The site on this target, a pyridoxamine 5'-phosphate oxidase N-terminal domain-containing protein, mixes greasy side chains with polar groups and loop backbone. A binder has to cover the greasy surface while making up for the hydrogen bonds to water that it displaces. All structures and binding outcomes here come from computation, not measurement.

Target sequence: MVEITEELKKLIEEHALGFATVDESGNPHNIAVGDVKVISEDQLIIGDVYLVETIKNIQKNNNVSLVVWNKDWEDNCIGYELKGTAEHFSEGEWFEKAKKIHEGFPVKGAVIVTINKIKKLAVGNP

Starting binder, a 66-residue minibinder: SKDEEREYKLKRFKFYMAAVLIESDEKEGIKMAETLMRYARKTLNKKQVAELQAFSDKVIEELKKQ

Backbone model:
């Protein structure tokens, strides 16, 4: 079981993330998502304002990957890859939460990502 | 401030408009752009709405080229 640390939570909630899905043919599709919130030890909520192909993809193959980083390249270059599964909700409490987070924008739903693997991208590492 | 908040929201609307090019075909993308404009009119001032409308028109033009 994975756990989103406070450091990672801050990074996620303060930056845009790359959000990767796969289509029916196995081809990658990647989009930037913002204002993503950590809702539990292992779950994220993403507001669906403009997602179309992304939603089609997760309805066929719910495996997803996200990347987040801070590119202060000398002192504070931190990044993470997050892998998990995604589910889309167009009603109910997750949808209502997404509407509150993204107040003033045409929210169509919420994407809940349950993270099952976290990799830290270290500065100057390997 | 209210002005800084409105400028941030304008940038968000532009981002969502541009992201439509990645996520949608022409028909769906035009609908999304029109919906975004409807929401923007409730939030942004007249100058910002005019700026966003011009941006939306360019996005729609690009959708038609796809």

Substitutions are always in the binder. Each variant is built on the incumbent, the best design so far, and compared with it.

What is the expected effect of p.Phe13Met + p.Glu23Arg + p.Tyr39His on binding?

Prediction: Likely much impaired. In the first helix, Glu23 hydrogen-bonds to target His29, Thr54 and the backbone from Val52 to Thr54. Phe13 and second-helix Tyr39 both lean on target Phe105. The variant cannot be placed reliably, and no substitution can be singled out.

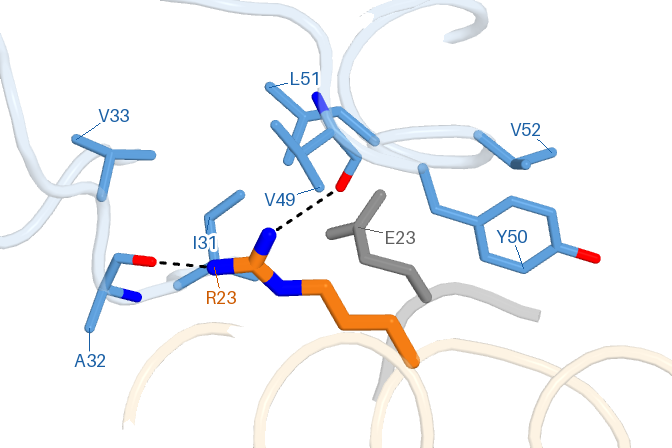
p.Glu23Arg near target Ile31, Tyr50 and Val52, with the old side chain gray, the new one orange and target residues blue. In every panel, a dashed line is a polar contact in that particular model; a bond that most other predictions lack is treated as absent in the text.

Does p.Phe13Ile + p.Glu23Val tighten or loosen the modelled complex?

Prediction: It loosens it. The variant's position is uncertain, but valine cannot make Glu23's side-chain hydrogen bonds, and isoleucine offers target Phe105 no ring. Either could matter.

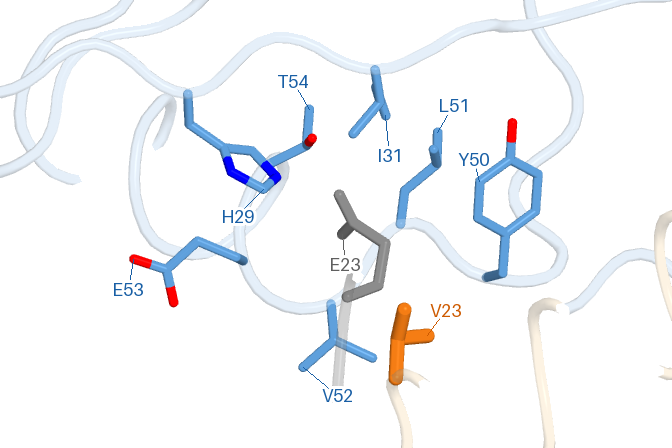
p.Glu23Val near target His29, Glu53 and Thr54.

Which way does p.Ala19Leu + p.Glu23Lys + p.Ser24Ala shift affinity?

Prediction: Sharply downward. Ala19 only grazes target Ile31, as Ser24 does target Val52. No dependable binding arrangement emerges; the charge reversal at 23 and the bulk at 19 are both suspects.

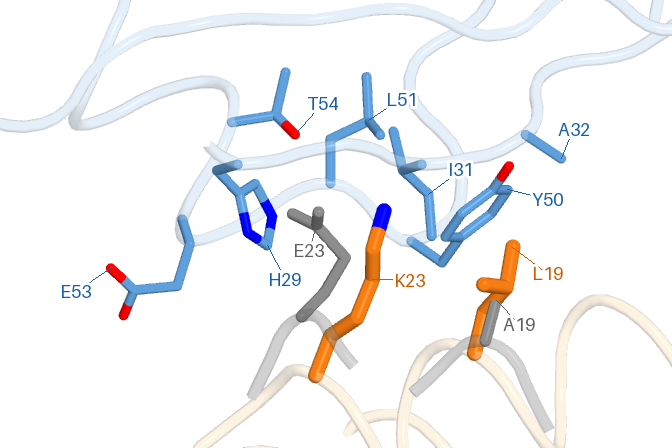
p.Glu23Lys and p.Ala19Leu near target His29, Ile31 and Tyr50, with the variant overlaid on the earlier design's pose.

How is p.Tyr16Met expected to compare with the incumbent?

Prediction: Likely improved, and it becomes the incumbent. Methionine meets the same target residues as tyrosine: Val49, Tyr50 and Phe105. Its flexible chain may suit this greasy patch, but the contacts do not explain the gain.

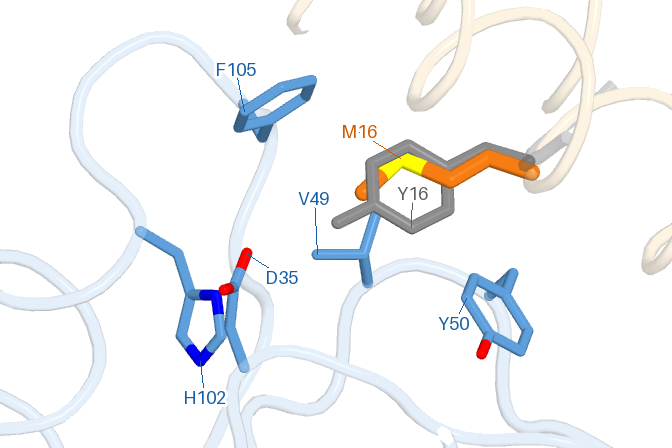
p.Tyr16Met near target Val49, Tyr50 and Phe105.

In the model, does p.Lys9Met + p.Leu36Met tighten or loosen the complex?

Prediction: It tightens it, and both substitutions carry forward. Met9 keeps lysine's contact with target Phe105 and adds Gly104. Leu36 rests on target Pro106, whereas Met36 only brushes Val49, Tyr50 and Pro106. Binder Ser24 also settles against target Val52. An uncharged chain beside Phe105 plausibly helps, but the credit cannot be divided.

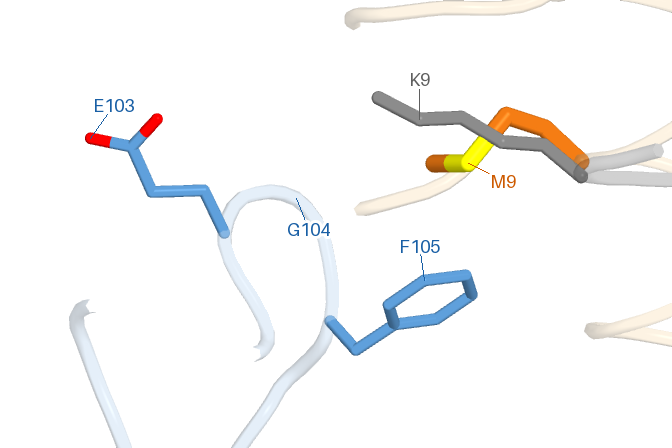
p.Lys9Met near target Gly104 and Phe105.

In which direction does p.Glu23Arg alone move affinity?

Prediction: Steeply down. Arginine touches target Ile31 and hydrogen-bonds to the Tyr50 backbone, but glutamate's network is gone. The binder shifts, pulling its Met16 and Ala19 off target Tyr50. The site apparently needs a hydrogen-bond acceptor, and arginine's side chain is a donor.

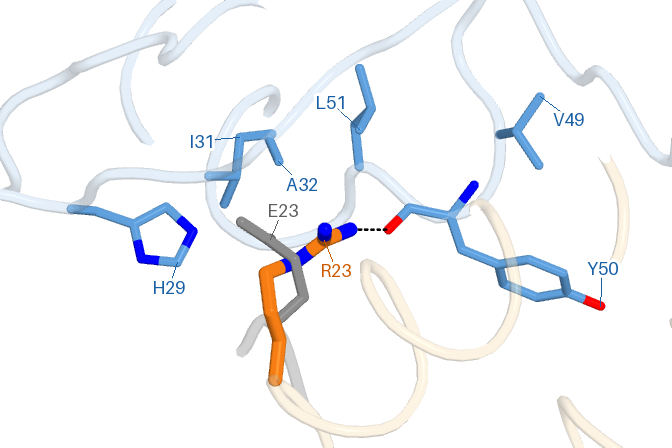
p.Glu23Arg near target Ile31 and Tyr50, with the old binder overlaid on the new pose.

What binding outcome is expected from p.Glu23Leu?

Prediction: Likely much impaired, with no trustworthy placement. Leucine is near glutamate in size but has no polar tip for target His29, Thr54 or the nearby backbone, which suggests that filling the space is not enough.

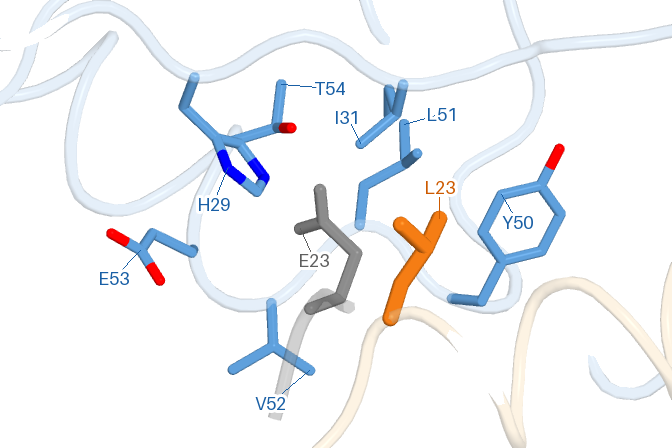
p.Glu23Leu near target His29, Val52 and Thr54.

Does p.Met16Tyr + p.Ser24Ala + p.Met32Leu make the modelled complex tighter or looser?

Prediction: Neither; it is about the same, and the incumbent stays. Positions 16 and 24 keep their partners, while second-helix position 32 trades target Tyr50 and Val52 for Lys108. Small effects could be cancelling.

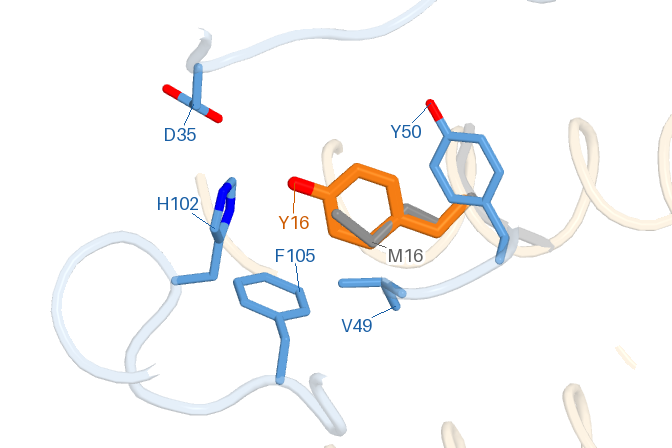
p.Met16Tyr near target Val49, Tyr50 and Phe105.

Where does p.Ala19Thr send affinity?

Prediction: Far downward. Threonine still lies against target Tyr50, as alanine does, but binder Glu23 loses its packing with target His29 and Tyr50, despite added contact with Thr54. The branched side chain may crowd a tight spot, and it is less suited to a helix.

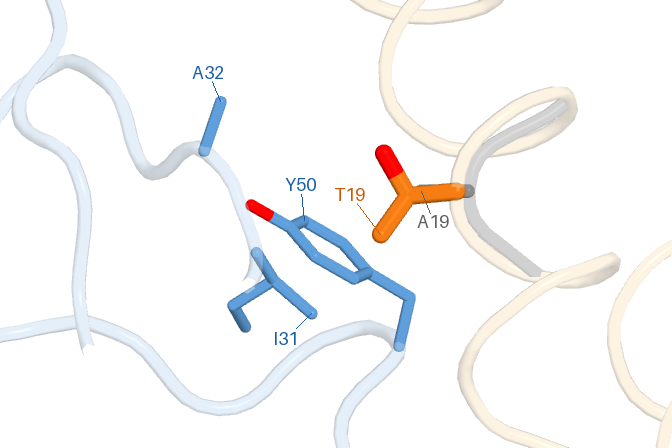
p.Ala19Thr near target Ile31 and Tyr50.

How is p.Glu23Trp expected to fare against the incumbent?

Prediction: Likely far worse. The ring covers target Ile31, Ala32 and Tyr50 but makes none of glutamate's hydrogen bonds. Binder Ile22, Ser24 and Met32 also lose contacts. Extra nonpolar surface seems a poor exchange for the polar network.

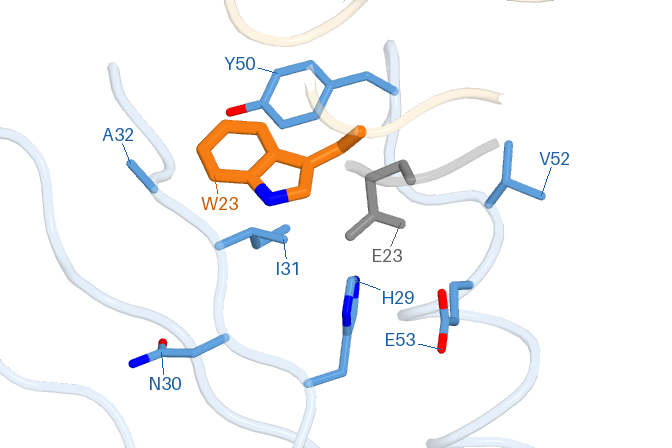
p.Glu23Trp near target Ile31, Ala32 and Tyr50.

Does p.Ala19Gly tighten or loosen the computed complex?

Prediction: It loosens it. Without the methyl group, position 19 scarcely reaches target Tyr50, and small gains elsewhere do not compensate. Glycine can also weaken a helix. Taken with the threonine result, this suggests alanine is the size that fits.

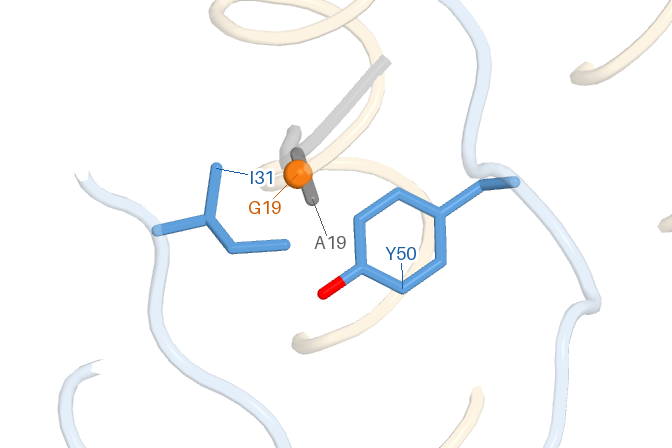
p.Ala19Gly near target Ile31 and Tyr50.

Which way does affinity go with p.Arg12Tyr?

Prediction: Downward. Arg12 forms a salt bridge with target Asp35 and rests against Phe105. Tyrosine keeps Phe105 and hydrogen-bonds to Asp35 and the target's Gly34 backbone, but these neutral bonds apparently cannot replace the charge pair.

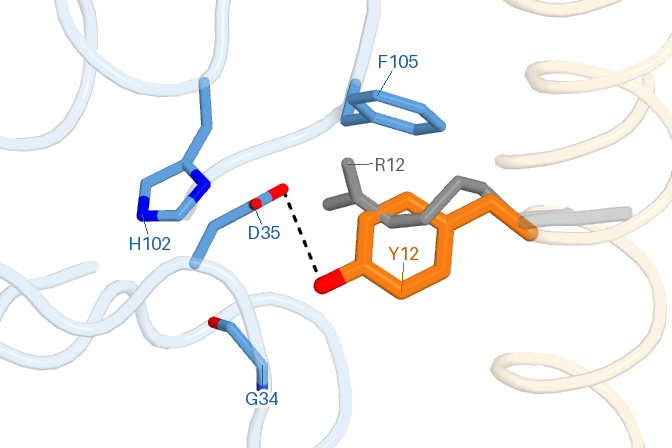
p.Arg12Tyr near target Gly34, Asp35 and Phe105.

What is the expected outcome of p.Tyr8Arg + p.Met16Tyr + p.Ser24Ala?

Prediction: Likely improved, and all three enter the incumbent. Tyr8's hydrogen bond to target Asp35 disappears, and Arg8 finds no lasting partner. Tyr16 keeps methionine's contacts, while Ala24 only skims target Val52. The contacts leave the gain unexplained. The latter two substitutions gave no net gain alongside p.Met32Leu, so Arg8, the retained Met32 or both may matter.

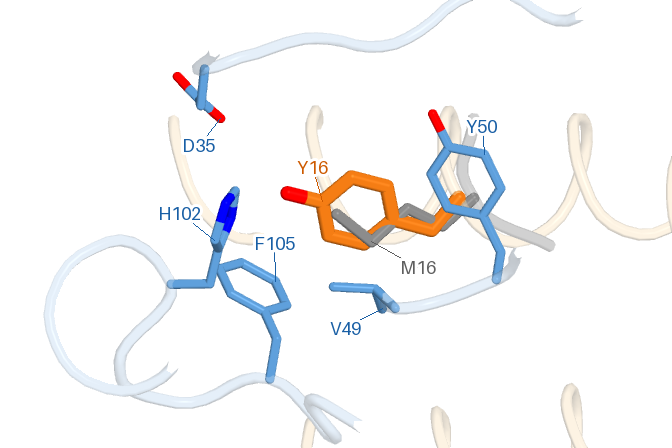
p.Met16Tyr near target Asp35, Val49, Tyr50 and Phe105.

Is the modelled complex tighter or looser with p.Arg12Met + p.Phe13Trp + p.Val20Ile?

Prediction: Looser. Met12 keeps target Phe105 but forfeits the Asp35 salt bridge. Trp13 adds target Pro106, Ile20 loses valine's faint touch on target Tyr50, and binder Met9 leaves target Gly104. The missing charge is a plausible cause, though not isolated here.

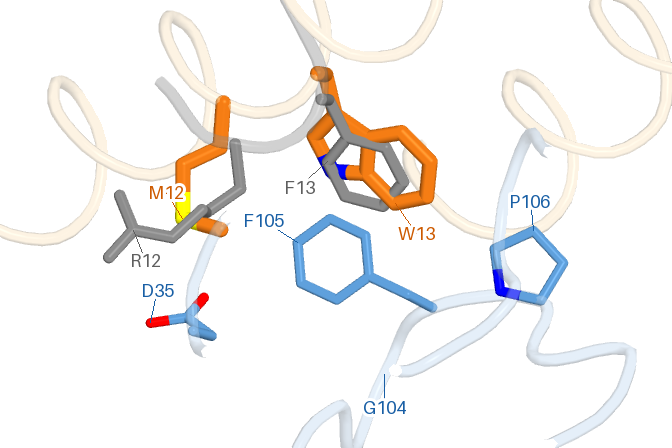
p.Phe13Trp and p.Arg12Met near target Asp35, Phe105 and Pro106.

How does p.Arg12Tyr + p.Phe15Leu + p.Tyr16Lys shift affinity?

Prediction: Sharply downward, with the binder's position unresolved. The variant removes the salt-bridging arginine, the Phe15 ring that covers target Ala32 and Tyr50, and the Tyr16 ring. Lysine's charge probably suits the greasy patch at 16 poorly.

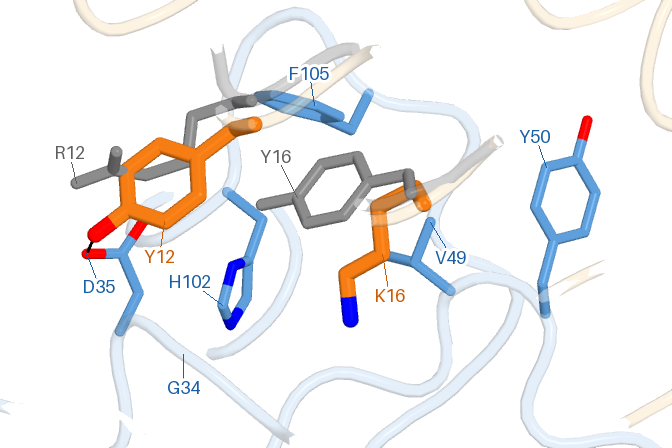
p.Tyr16Lys and p.Arg12Tyr near target Asp35, Val49, Tyr50 and Phe105.

What is expected of p.Tyr16Arg + p.Ala24Arg + p.Thr35Val relative to the incumbent?

Prediction: Likely much impaired, and no credible arrangement is found. Charges replace Tyr16 and the loop residue Ala24, both beside nonpolar target surface, while valine replaces Thr35 next to target Pro106. Burying charge may be costly, but the effects are inseparable.

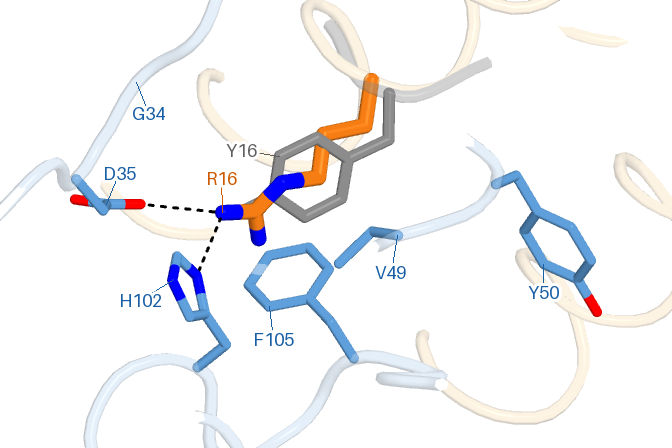
p.Tyr16Arg near target Val49, Tyr50 and Phe105.

In the model, does p.Phe13Tyr + p.Phe15Leu + p.Glu28Arg tighten or loosen the complex?

Prediction: It loosens it greatly. Tyr13 keeps target Phe105 and adds a hydrogen bond to the Gly104 backbone, and Arg28 touches target Val52 as glutamate does. Leu15, however, holds neither target Ala32 nor Tyr50. That is the clearest loss, though the other substitutions may contribute.

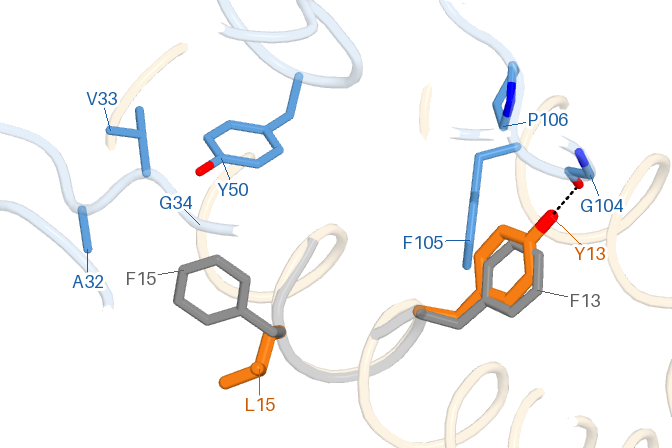
p.Phe13Tyr and p.Phe15Leu near target Ala32, Tyr50, Gly104 and Phe105.

In which direction does p.Phe13Val + p.Glu23Arg + p.Glu28His take affinity?

Prediction: Far downward. Phe13's ring against target Phe105 and Glu28 beside target Val52 are both replaced, and the new contacts cannot be read reliably. Arg23 is very damaging in the model by itself, so it may suffice to explain this.

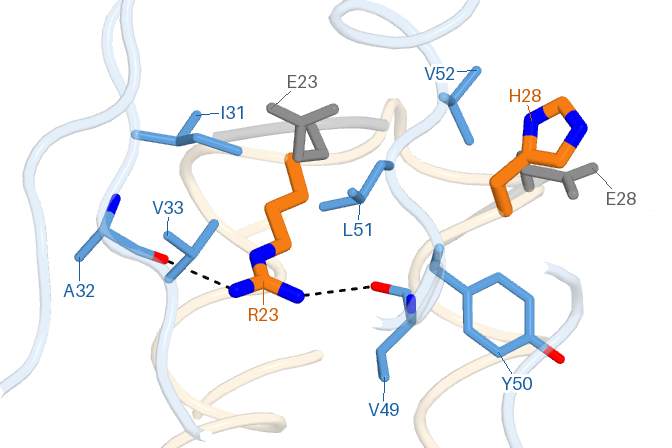
p.Glu23Arg and p.Glu28His near target Ile31, Tyr50 and Val52.

The best design overall is the starting binder with p.Tyr8Arg + p.Lys9Met + p.Ser24Ala + p.Leu36Met, position 16 having returned to tyrosine. It is predicted to bind far better than the start, and its interface is modelled with confidence.

Final sequence: SKDEERERMLKRFKFYMAAVLIEADEKEGIKMAETMMRYARKTLNKKQVAELQAFSDKVIEELKKQ

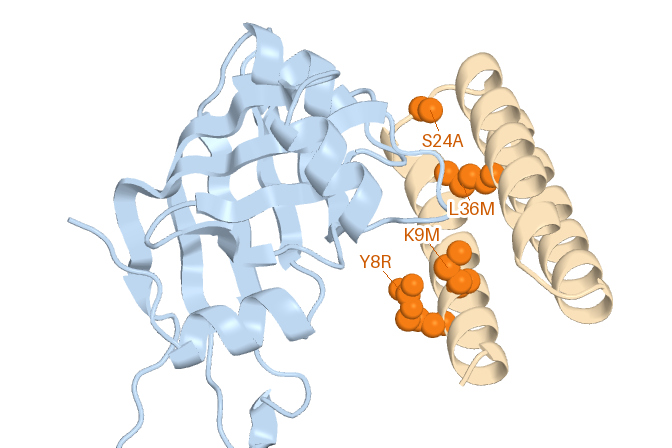
The whole final complex, with the target pale blue, the binder pale orange and side chains that differ from the start as orange spheres.

What does this target want from a binder?

Above all, the predictions favor glutamate at binder position 23, hydrogen-bonding to target His29, Thr54 and the backbone from Val52 to Thr54. They also favor arginine at 12, paired with target Asp35, and a small alanine at 19 against target Tyr50.

Around these they favor nonpolar cover: tyrosine or methionine at 16 over target Val49, Tyr50 and Phe105. With evidence only from combined substitutions, they also support Phe15 over target Ala32 and Tyr50, and Met9 and Phe13 at target Phe105. Binder Ile22, Glu28, Met32, Thr35 and Tyr39 complete the modelled interface.

They argue against positive or nonpolar residues at 23, losing the charge at 12, growing or shrinking position 19 and, more tentatively, placing a charge at 16 or removing the ring at 15.